Scientist: The target is the DUF3310 domain-containing protein: MATVKSDGGSTSYYNIPEYATDLQDLIEYKRMEFGIGNIFKACYRFGGKDGTSKRYDLNKIIFFAKRELARMDRDEDAVISP

The starting antibody Fv, numbered sequentially along each chain, is: VH: EVKLEESGGGLVQPGGSLKLSCAASGFTFSDYEMSWVRQTPDKRLELVAATMDDGSNTYYPDSVKGRFTISRDRAKNTLYLQMSSLKSEDTAMYYCTRHDYGGPGSLDYWGQGTLVTVSA VL: DIVMTQSQKFMSTSVGDRVTVTCKASQNVRDFLAWYQQKPGQSPKGLIYSVSKRESGVPDRFIGSGSGTDFTLTISNVQSGDLAEYFCQQSLEDTFTFGAGTKLELK

The two are predicted to dock like this:
């Protein structure tokens, strides 16, 4: 049976700063824009919120993800255009 | 039946403050992103604030940033817009709106509006 | 900000006609385009989303089309209840912006 070894550094990407006491602190720490912050919060509440519409949260995630890709594509077009 | 009822509008002098309320019923208020959209006398529509379901992660256009604050009371199913440093160009009908991401980002329900008039 | 231009402020029509309302975006908004209807004395109501998809309860005679920067709302077989103001709106940016509106009136 092979021994699993930690990559020492890979989990540090997900560190929570000691001052963070709520989800908004993490959004600000990572400097998430409104759309990405909405995806993050939809994921967070997904895991146990009574009365939460899972379909609404998935639709919200899809909307903001699709929009972010469209915004990235527009930015690439502006840079690449003749 | 989804209902959004705005209140708190009125006449106010430039530089003044006003707090708008929007009572929500007929849906699970805590599940939905909400916004305030205003309609000026010339019928133009403008987004003035948006918030996600818990009142965090807010958005404001530059025209009102630093002057308007969106918030919500989940226990009372009420959305708020605190307005300060009001200017004559803030005169408008203010609508409470609900986001529908199943209909990709459209504003599916609008209240009847509350009128804010800012005049010297 | 993305400017949404509806070049016609007023359009005259008759019951039974076909009318086309136009909307131009100052930048490519892909399919992040919606239409709203506002009847006299009422608040706006969602009509079309994602360019061409009708909101629940919207009759088939309301047809959205276009892409990128040029969009249209076509109303076939106009009825008296369709006499309203129509606004386009982009949702590609966090600052949603709206066209100035096109009012549909009887001839």
């Amino acid at each position: 049976m092979a021994t699993v070894k930690s990559d020492g550094g890979s989990t540090s990407y997900y560190n929570i700063p000691e001052y963070a006491t709520d989800l908004q602190d993490l959004i600000e720490y990572k400097r998430m824009e409104f759309g990405i912050g909405n995806i993050f919060k939809a994921c967070y509440r997904f895991g146990g919120k009574d009365g939460t519409s899972k379909r609404y949260d998935l639709n919200k995630i899809i909307f903001f993800a699709k929009r972010e890709l469209a915004r990235m594509d527009r930015d690439e077009d502006a840079v690449i255009s003749p | 039946e989804v209902k959004l009822e705005e209140s708190g509008g009125g006449l106010v002098q430039p530089g003044g403050s006003l707090k708008l309320s929007c009572a929500a019923s007929g849906f699970t208020f805590s599940d939905y992103e909400m916004s305030w959209v205003r309609q000026t006398p010339d019928k133009r529509l403008e987004l003035v604030a948006a918030t996600m379901d818990d009142g965090s992660n807010t958005y404001y256009p530059d025209s009102v940033k630093g002057r308007f604050t969106i918030s919500r009371d989940r226990a009372k199913n009420t959305l708020y817009l605190q307005m300060s440093s009001l200017k004559s160009e803030d005169t408008a009908m203010y609508y409470c709106t609900r986001h529908d991401y199943g209909g990709p980002g459209s504003l599916d329900y609008w209240g009847q509006g509350t009128l804010v008039t800012v005049s010297a | 900000d993305i400017v949404m231009t509806q070049s016609q402020k007023f359009m005259s029509t008759s019951v039974g006609d076909r009318v086309t309302v136009t909307c131009k975006a100052s930048q490519n908004v892909r399919d992040f385009l919606a239409w709203y209807q506002q009847k006299p004395g009422q608040s706006p109501k969602g009509l079309i989303y994602s360019v061409s998809k009708r909101e629940s309860g919207v009759p088939d005679r309301f047809i959205g089309s276009g892409s990128g920067t040029d969009f249209t709302l076509t109303i076939s077989n106009v009825q008296s209840g369709d006499l309203a103001e129509y606004f386009c709106q982009q949702s590609l940016e966090d600052t949603f912006t709206f066209g100035a509106g096109t009012k549909l009136e009887l001839k």

Colleague: Every structure and every effect on binding here comes from computation, not from experiment.

Scientist: The first step is light E93D, in CDR-L3. The glutamate forms salt bridges with target R71 and R74, and its backbone hydrogen-bonds to R67. Would you class the mutation as affinity-enhancing, affinity-reducing or neutral?

Colleague: Affinity-reducing, by prediction, so the starting design remains the incumbent. The variant cannot be placed reliably on the target. Aspartate keeps the charge but is one methylene shorter, so it may fail to reach those arginines.

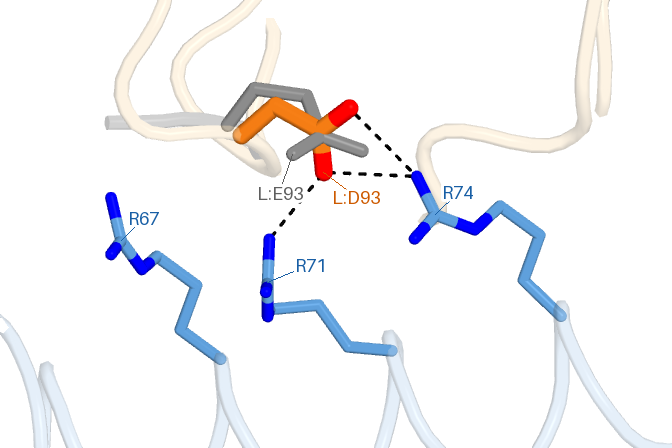
Light E93D near target R67, R71 and R74, with the old side chain gray, the new one orange and target residues blue. Here and below, any dashes link polar atoms that lie close in one sampled model; a bond that most other predictions lack is treated as absent in the text.

Scientist: Heavy N57, in CDR-H2, lies against target F34 and G37 and makes backbone-mediated hydrogen bonds with Q24 and F34. What is the predicted binding consequence of N57M?

Colleague: None, so the incumbent stays. Methionine rests on target I27, E33 and F34. The added nonpolar contact probably just offsets the lost hydrogen bonds.

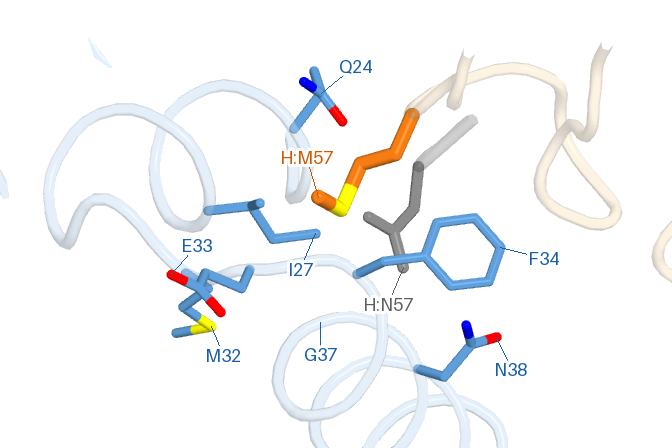
Heavy N57M with target Q24, I27, E33, F34 and G37.

Scientist: Light L92, in CDR-L3, sits against target A70, R71 and R74. Does L92D raise, lower or preserve binding?

Colleague: It lowers predicted binding sharply, leaving no dependable pose. An acid looks attractive beside arginines, but leucine probably covers the alanine and the arginines' hydrocarbon stems, where burying a charge would be costly.

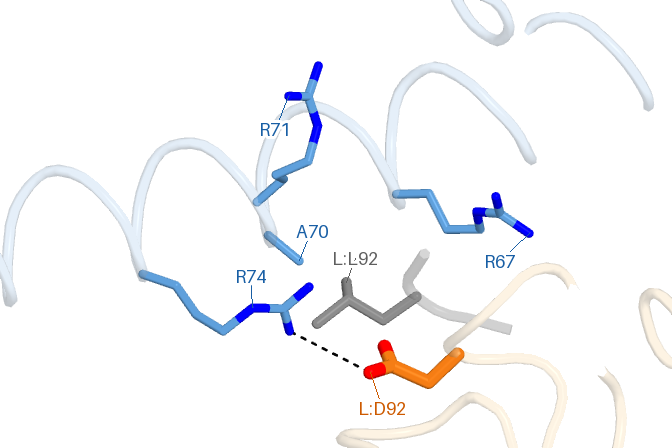
Light L92D with target R67, A70, R71 and R74.

Scientist: Heavy G102, in CDR-H3, only grazes target N59, while light E93 pairs with R71 and R74. With heavy G102K + light E93Y, would the binder hold on more firmly?

Colleague: No, less firmly in the model, and its position is uncertain. Tyrosine cannot make those salt bridges, and lysine brings positive charge toward an already basic surface. Either mutation could be responsible.

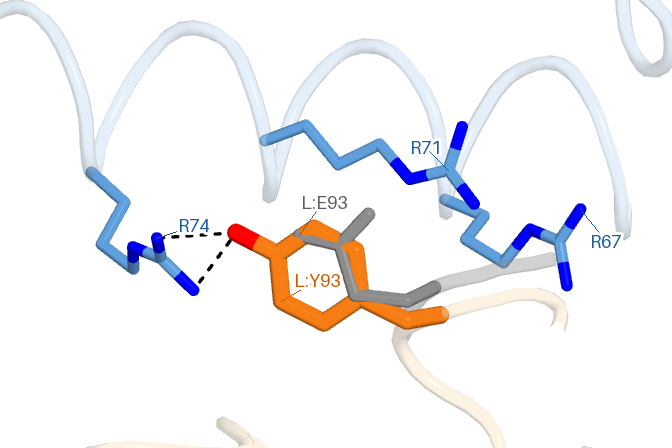
Light E93Y with target R67, R71 and R74.

Scientist: Heavy D31, in CDR-H1, touches target T52 and has backbone-mediated hydrogen bonds with R45 and S53. Is D31F likely to reinforce the interaction?

Colleague: No, the prediction leaves it about as is, and the incumbent stands. The ring leans on target R45 and S53, apparently making up for the hydrogen bonds without adding more.

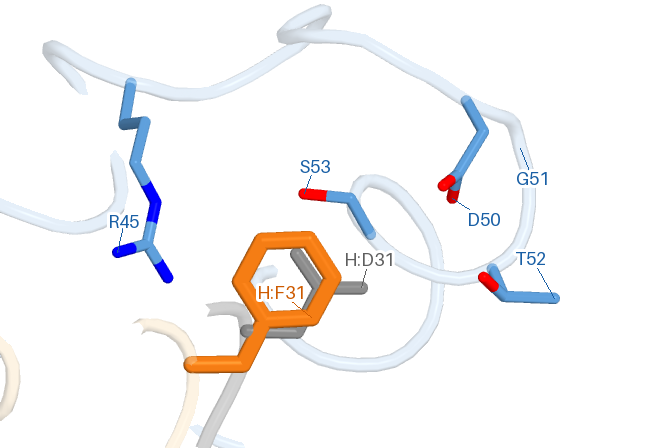
Heavy D31F with target R45, T52 and S53.

Scientist: Heavy Y101, in CDR-H3, nestles among target Y56, N59, K60, F63 and F64. Light R30, in CDR-L1, touches A70 and forms a salt bridge with D73. How would you classify heavy Y101F + light R30Y?

Colleague: Affinity-enhancing, as computed, and it becomes the incumbent. Heavy F101 now lies against target R55 and Y56. Light Y30 keeps A70 and hydrogen-bonds to the backbone of R74, while heavy D53 gains a salt bridge with K60. Removing a positive charge near the target's arginines may help, but this step cannot divide the credit.

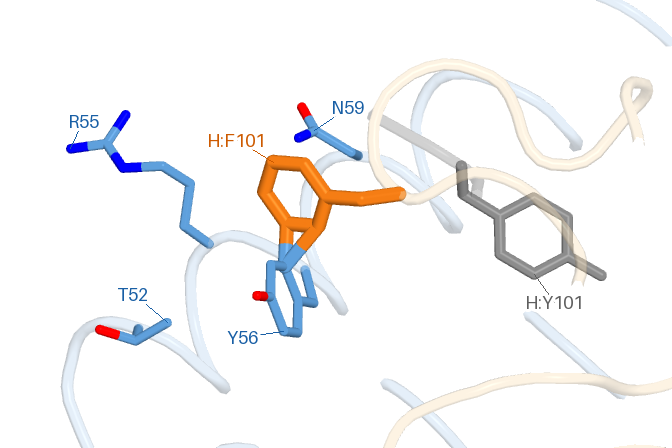
Heavy Y101F near target R55, Y56 and N59, with the old binder overlaid on the new pose.

Scientist: Light D94, in CDR-L3, touches target F34 and forms a salt bridge with R67. What is your forecast for D94I?

Colleague: Decline. Isoleucine only brushes R67, and elsewhere heavy D53 loses its salt bridge with R45. Despite the nearby phenylalanine, this position seems to need charge more than a greasy side chain.

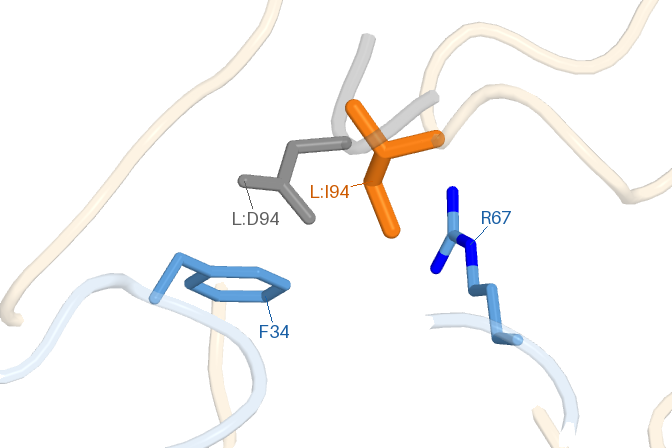
Light D94I with target F34 and R67.

Scientist: In CDR-H2, heavy D53 pairs with target R45 and K60 but sits near the like-charged target D57. Heavy D54 pairs with K41. Does D53P + D54E raise, lower or preserve binding?

Colleague: It roughly preserves predicted binding, and neither mutation is kept. Both new residues make only glancing contact, but heavy D31 picks up a salt bridge with R45. That, with relief of the repulsion, may compensate.

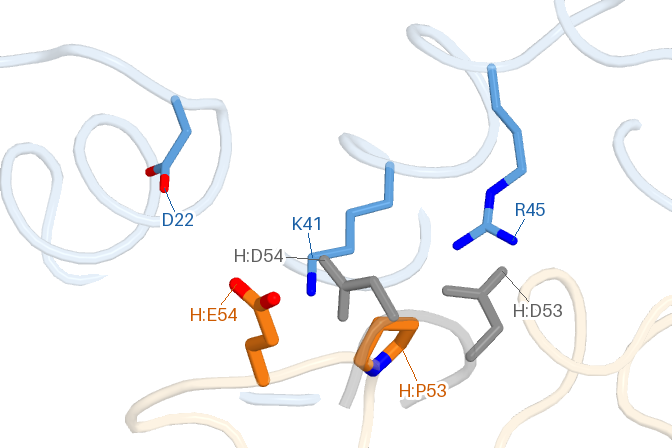
Heavy D53P + D54E near target D22, K41 and R45, with the old binder overlaid on the new pose.

Scientist: Heavy T58, in CDR-H2, skims target F34, and light F96, in CDR-L3, skims R67. Would heavy T58G + light F96S give a firmer grip?

Colleague: No, the modelled grip is about as before, so the incumbent remains. Neither replacement keeps a steady contact with the target, and the originals probably offered little to lose.

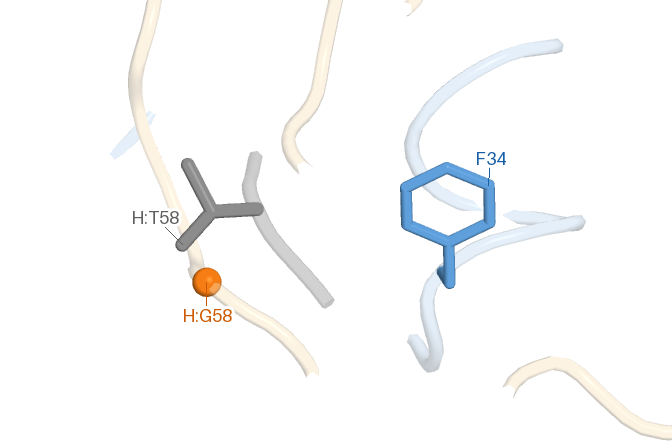
Heavy T58G with target F34.

Scientist: Heavy M52, in CDR-H2, rests on target N38 and K41, and heavy F101 on R55 and Y56. Light Y30 meets A70 and the backbone of R74. Is heavy M52E + heavy F101W + light Y30R likely to reinforce the interaction?

Colleague: No, it is predicted to undermine it. Heavy E52 pairs with target K41, heavy W101 lies on K60, F63 and F64, and light R30 regains D73. However, heavy P104 loses K60 and F63. The larger ring may crowd its loop, or the restored arginine may be unwelcome; the contacts don't settle it.

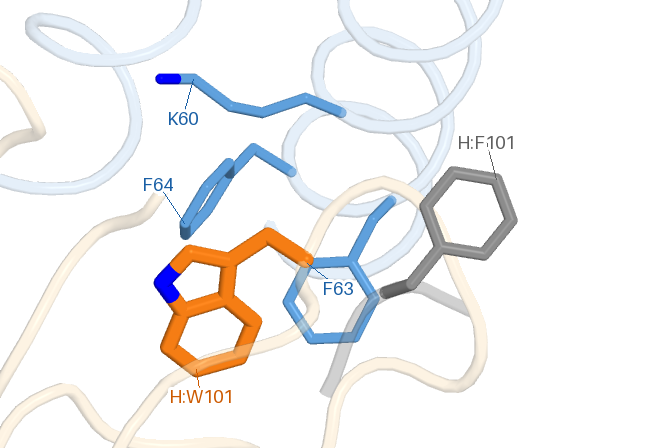
Heavy F101W near target K60, F63 and F64, with the old binder overlaid on the new pose.

Scientist: In CDR-L3, light S91 hydrogen-bonds through its backbone to target R67, and light D94 pairs with that arginine and touches F34. Which class does S91G + D94F fall into?

Colleague: Strongly affinity-reducing in the prediction, with no trustworthy pose. As with D94I, the charge facing R67 is gone, and glycine may also loosen the loop. Their separate shares are unknown.

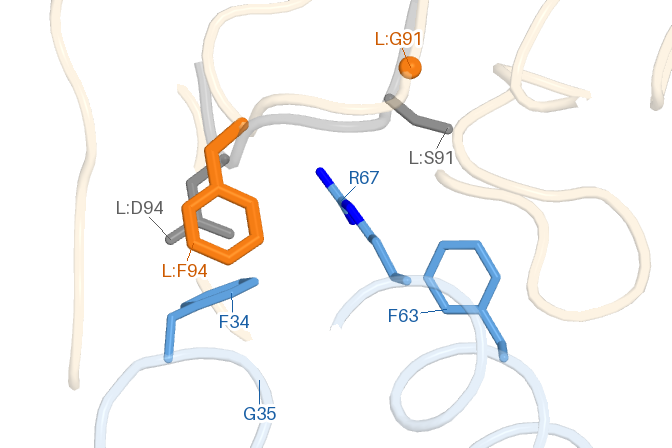
Light S91G + D94F with target F34, F63 and R67.

Scientist: Heavy E33, in CDR-H1, pairs with target K60. Heavy M52 rests on N38 and K41, and heavy N57 touches F34 and hydrogen-bonds to its backbone. What verdict describes the predicted effect of E33D + M52D + N57L?

Colleague: Improvement, and all three enter the incumbent. Heavy D33 keeps the salt bridge with target K60, heavy D52 adds one with K41, and heavy L57 settles against I27, F34, G37, N38 and K41. Branched leucine may fill that patch better than methionine did, with the acid neutralizing the adjacent lysine, though no mutation is isolated here.

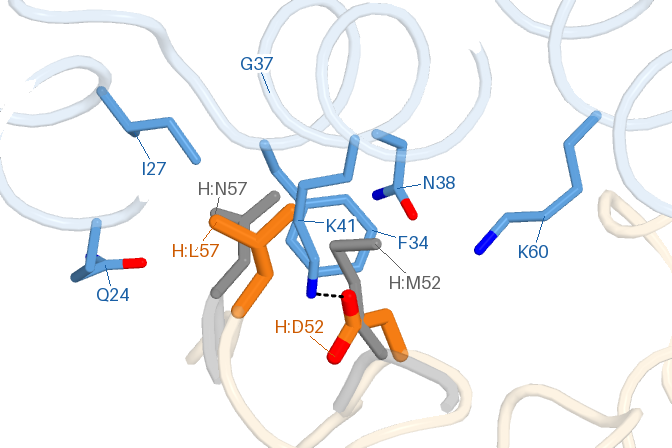
Heavy M52D + N57L with target I27, F34, G37, N38 and K41.

Scientist: Heavy Y59, in CDR-H2, has slight contact with target F34, as heavy G102 does with N59. Light Y30 meets A70 and the backbone of R74. Does heavy Y59Q + heavy G102T + light Y30H raise, lower or preserve binding?

Colleague: It preserves it, by prediction, and the incumbent is unchanged. Heavy Q59 rests on target F34, heavy T102 remains marginal, and light H30 lies against A70 and D73. Another flat ring can plausibly stand in for that tyrosine.

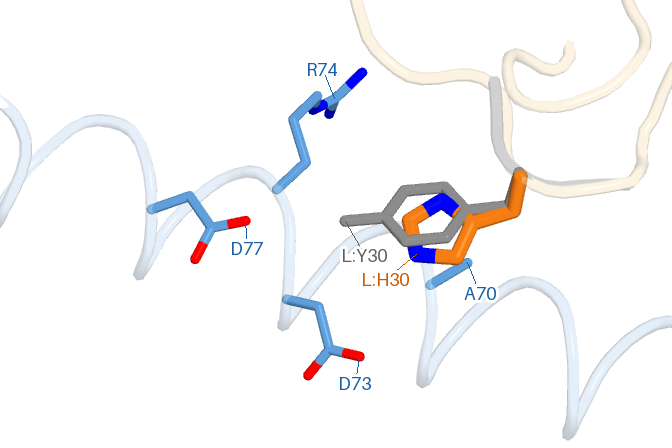
Light Y30H with target A70, D73 and R74.

Scientist: Heavy D33 pairs with target K60, heavy F101 touches Y56, and light Y30 still meets A70 and R74. Would heavy D33E + heavy F101V + light Y30V hold the target more firmly?

Colleague: No, the computed hold is weaker. The salt bridge survives, and the valines still reach target Y56 and A70, but the hydrogen bond to R74 disappears. Swapping rings for small side chains probably covers less surface, although the longer acid could contribute too.

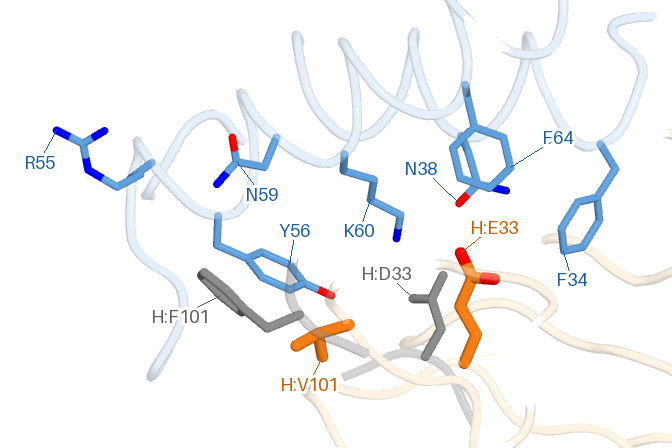
Heavy D33E + F101V with target Y56, N59, K60 and F64.

Scientist: Heavy P104, in CDR-H3, presses against target F63. Is P104G likely to reinforce the interaction?

Colleague: Yes, it is predicted to, and this becomes the incumbent. Glycine itself hardly reaches F63, and heavy D53 loses its salt bridge with K60. But heavy D31 gains a hydrogen bond to target S53, heavy Y32 meets Y56, and heavy D33 packs against K60. Removing the rigid proline may let neighboring residues seat better.

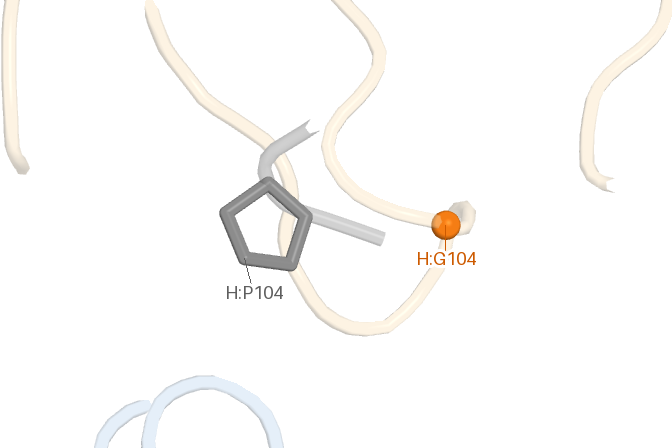
Heavy P104G, with the old binder overlaid on the new pose and no target residue close enough to draw.

Scientist: Heavy F101 now sits among target Y56, N59, K60, F63 and F64. How would you classify the reversion F101Y?

Colleague: Neutral in the model, so phenylalanine stays. Tyrosine touches the same residues, suggesting that the hydroxyl matters little. That hints that light R30Y drove the earlier joint gain, though the background has changed since.

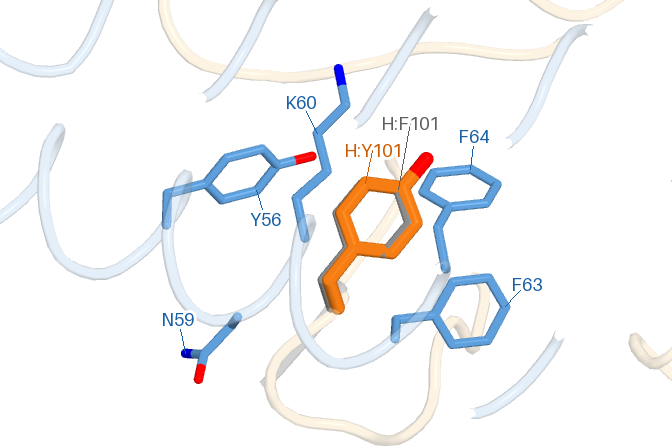
Heavy F101Y with target Y56, N59, K60, F63 and F64.

Scientist: With heavy F101 in that site and heavy G102 grazing target N59, what is the predicted consequence of F101Y + G102D?

Colleague: None, and the incumbent holds. The ring keeps its partners, and aspartate hydrogen-bonds to target N59. That bond may only repay the cost of shedding water.

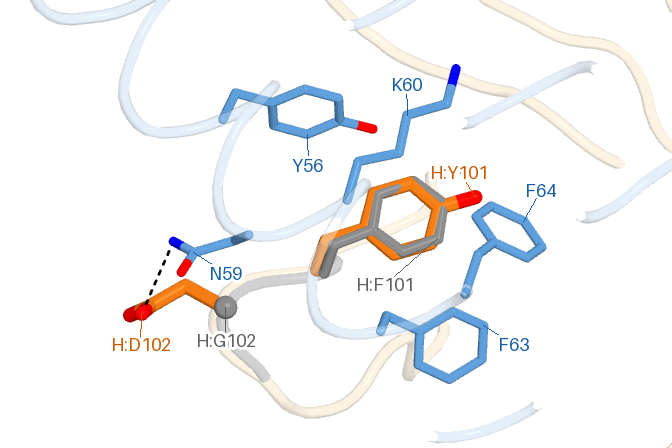
Heavy F101Y + G102D with target Y56, N59, K60, F63 and F64.

Scientist: Heavy D100, in CDR-H3, has no lasting target contact, while heavy F101 occupies its site between target Y56 and F64. Does D100N + F101Y raise, lower or preserve binding?

Colleague: It preserves predicted binding, and neither is adopted. Asparagine also stays clear of the target and the ring's contacts persist, so this charge appears dispensable.

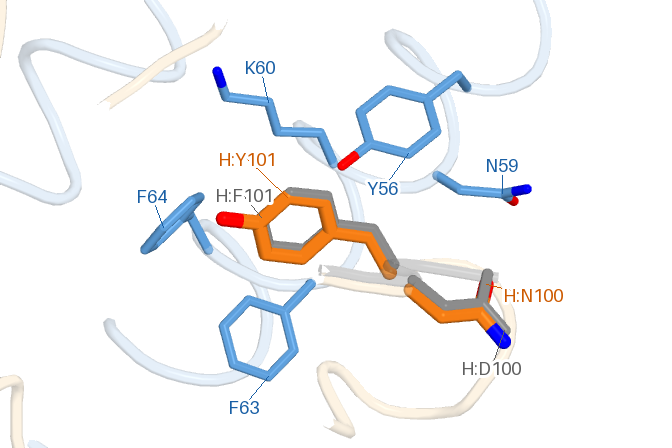
Heavy D100N + F101Y with target Y56, N59, K60, F63 and F64.

Scientist: Which design is best overall?

Colleague: The one carrying heavy E33D + M52D + N57L + Y101F + P104G and light R30Y. Its predicted binding is far better than the starting design's, with moderate confidence in the modelled interface.

Its sequence is: VH: EVKLEESGGGLVQPGGSLKLSCAASGFTFSDYDMSWVRQTPDKRLELVAATDDDGSLTYYPDSVKGRFTISRDRAKNTLYLQMSSLKSEDTAMYYCTRHDFGGGGSLDYWGQGTLVTVSA VL: DIVMTQSQKFMSTSVGDRVTVTCKASQNVYDFLAWYQQKPGQSPKGLIYSVSKRESGVPDRFIGSGSGTDFTLTISNVQSGDLAEYFCQQSLEDTFTFGAGTKLELK

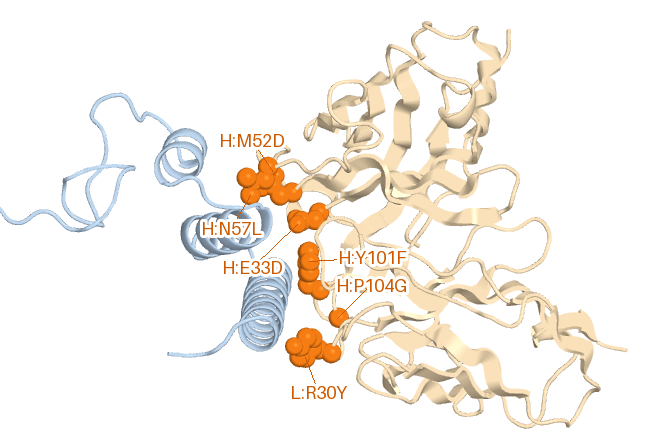
The whole final complex, with the target pale blue, the binder pale orange and side chains that differ from the start as orange spheres.

Scientist: So what does this target want from a binder?

Colleague: The predictions favor well-placed acids around nonpolar contacts on a basic, largely helical face. Light E93 should keep its reach to target R71 and R74, and light D94 its charge beside R67. Heavy D33 serves target K60, while heavy D52 and D54 meet K41 and heavy D53 meets R45, though those last two acids appear replaceable.

For packing, they favor leucine at light 92 against target A70 and at heavy 57 against I27 and F34. They also favor phenylalanine or tyrosine at heavy 101 between target Y56 and F64, a ring at light 30, and flexible glycine at heavy 104. Support for heavy 33, 52 and 57 and light 30 comes from combined mutations, so it is less certain.

Avoid shortening light E93, removing the CDR-L3 acids or putting a charge at light 92. Be wary, too, of adding positive residues or shrinking the rings, since the combinations that do so are predicted to bind less well.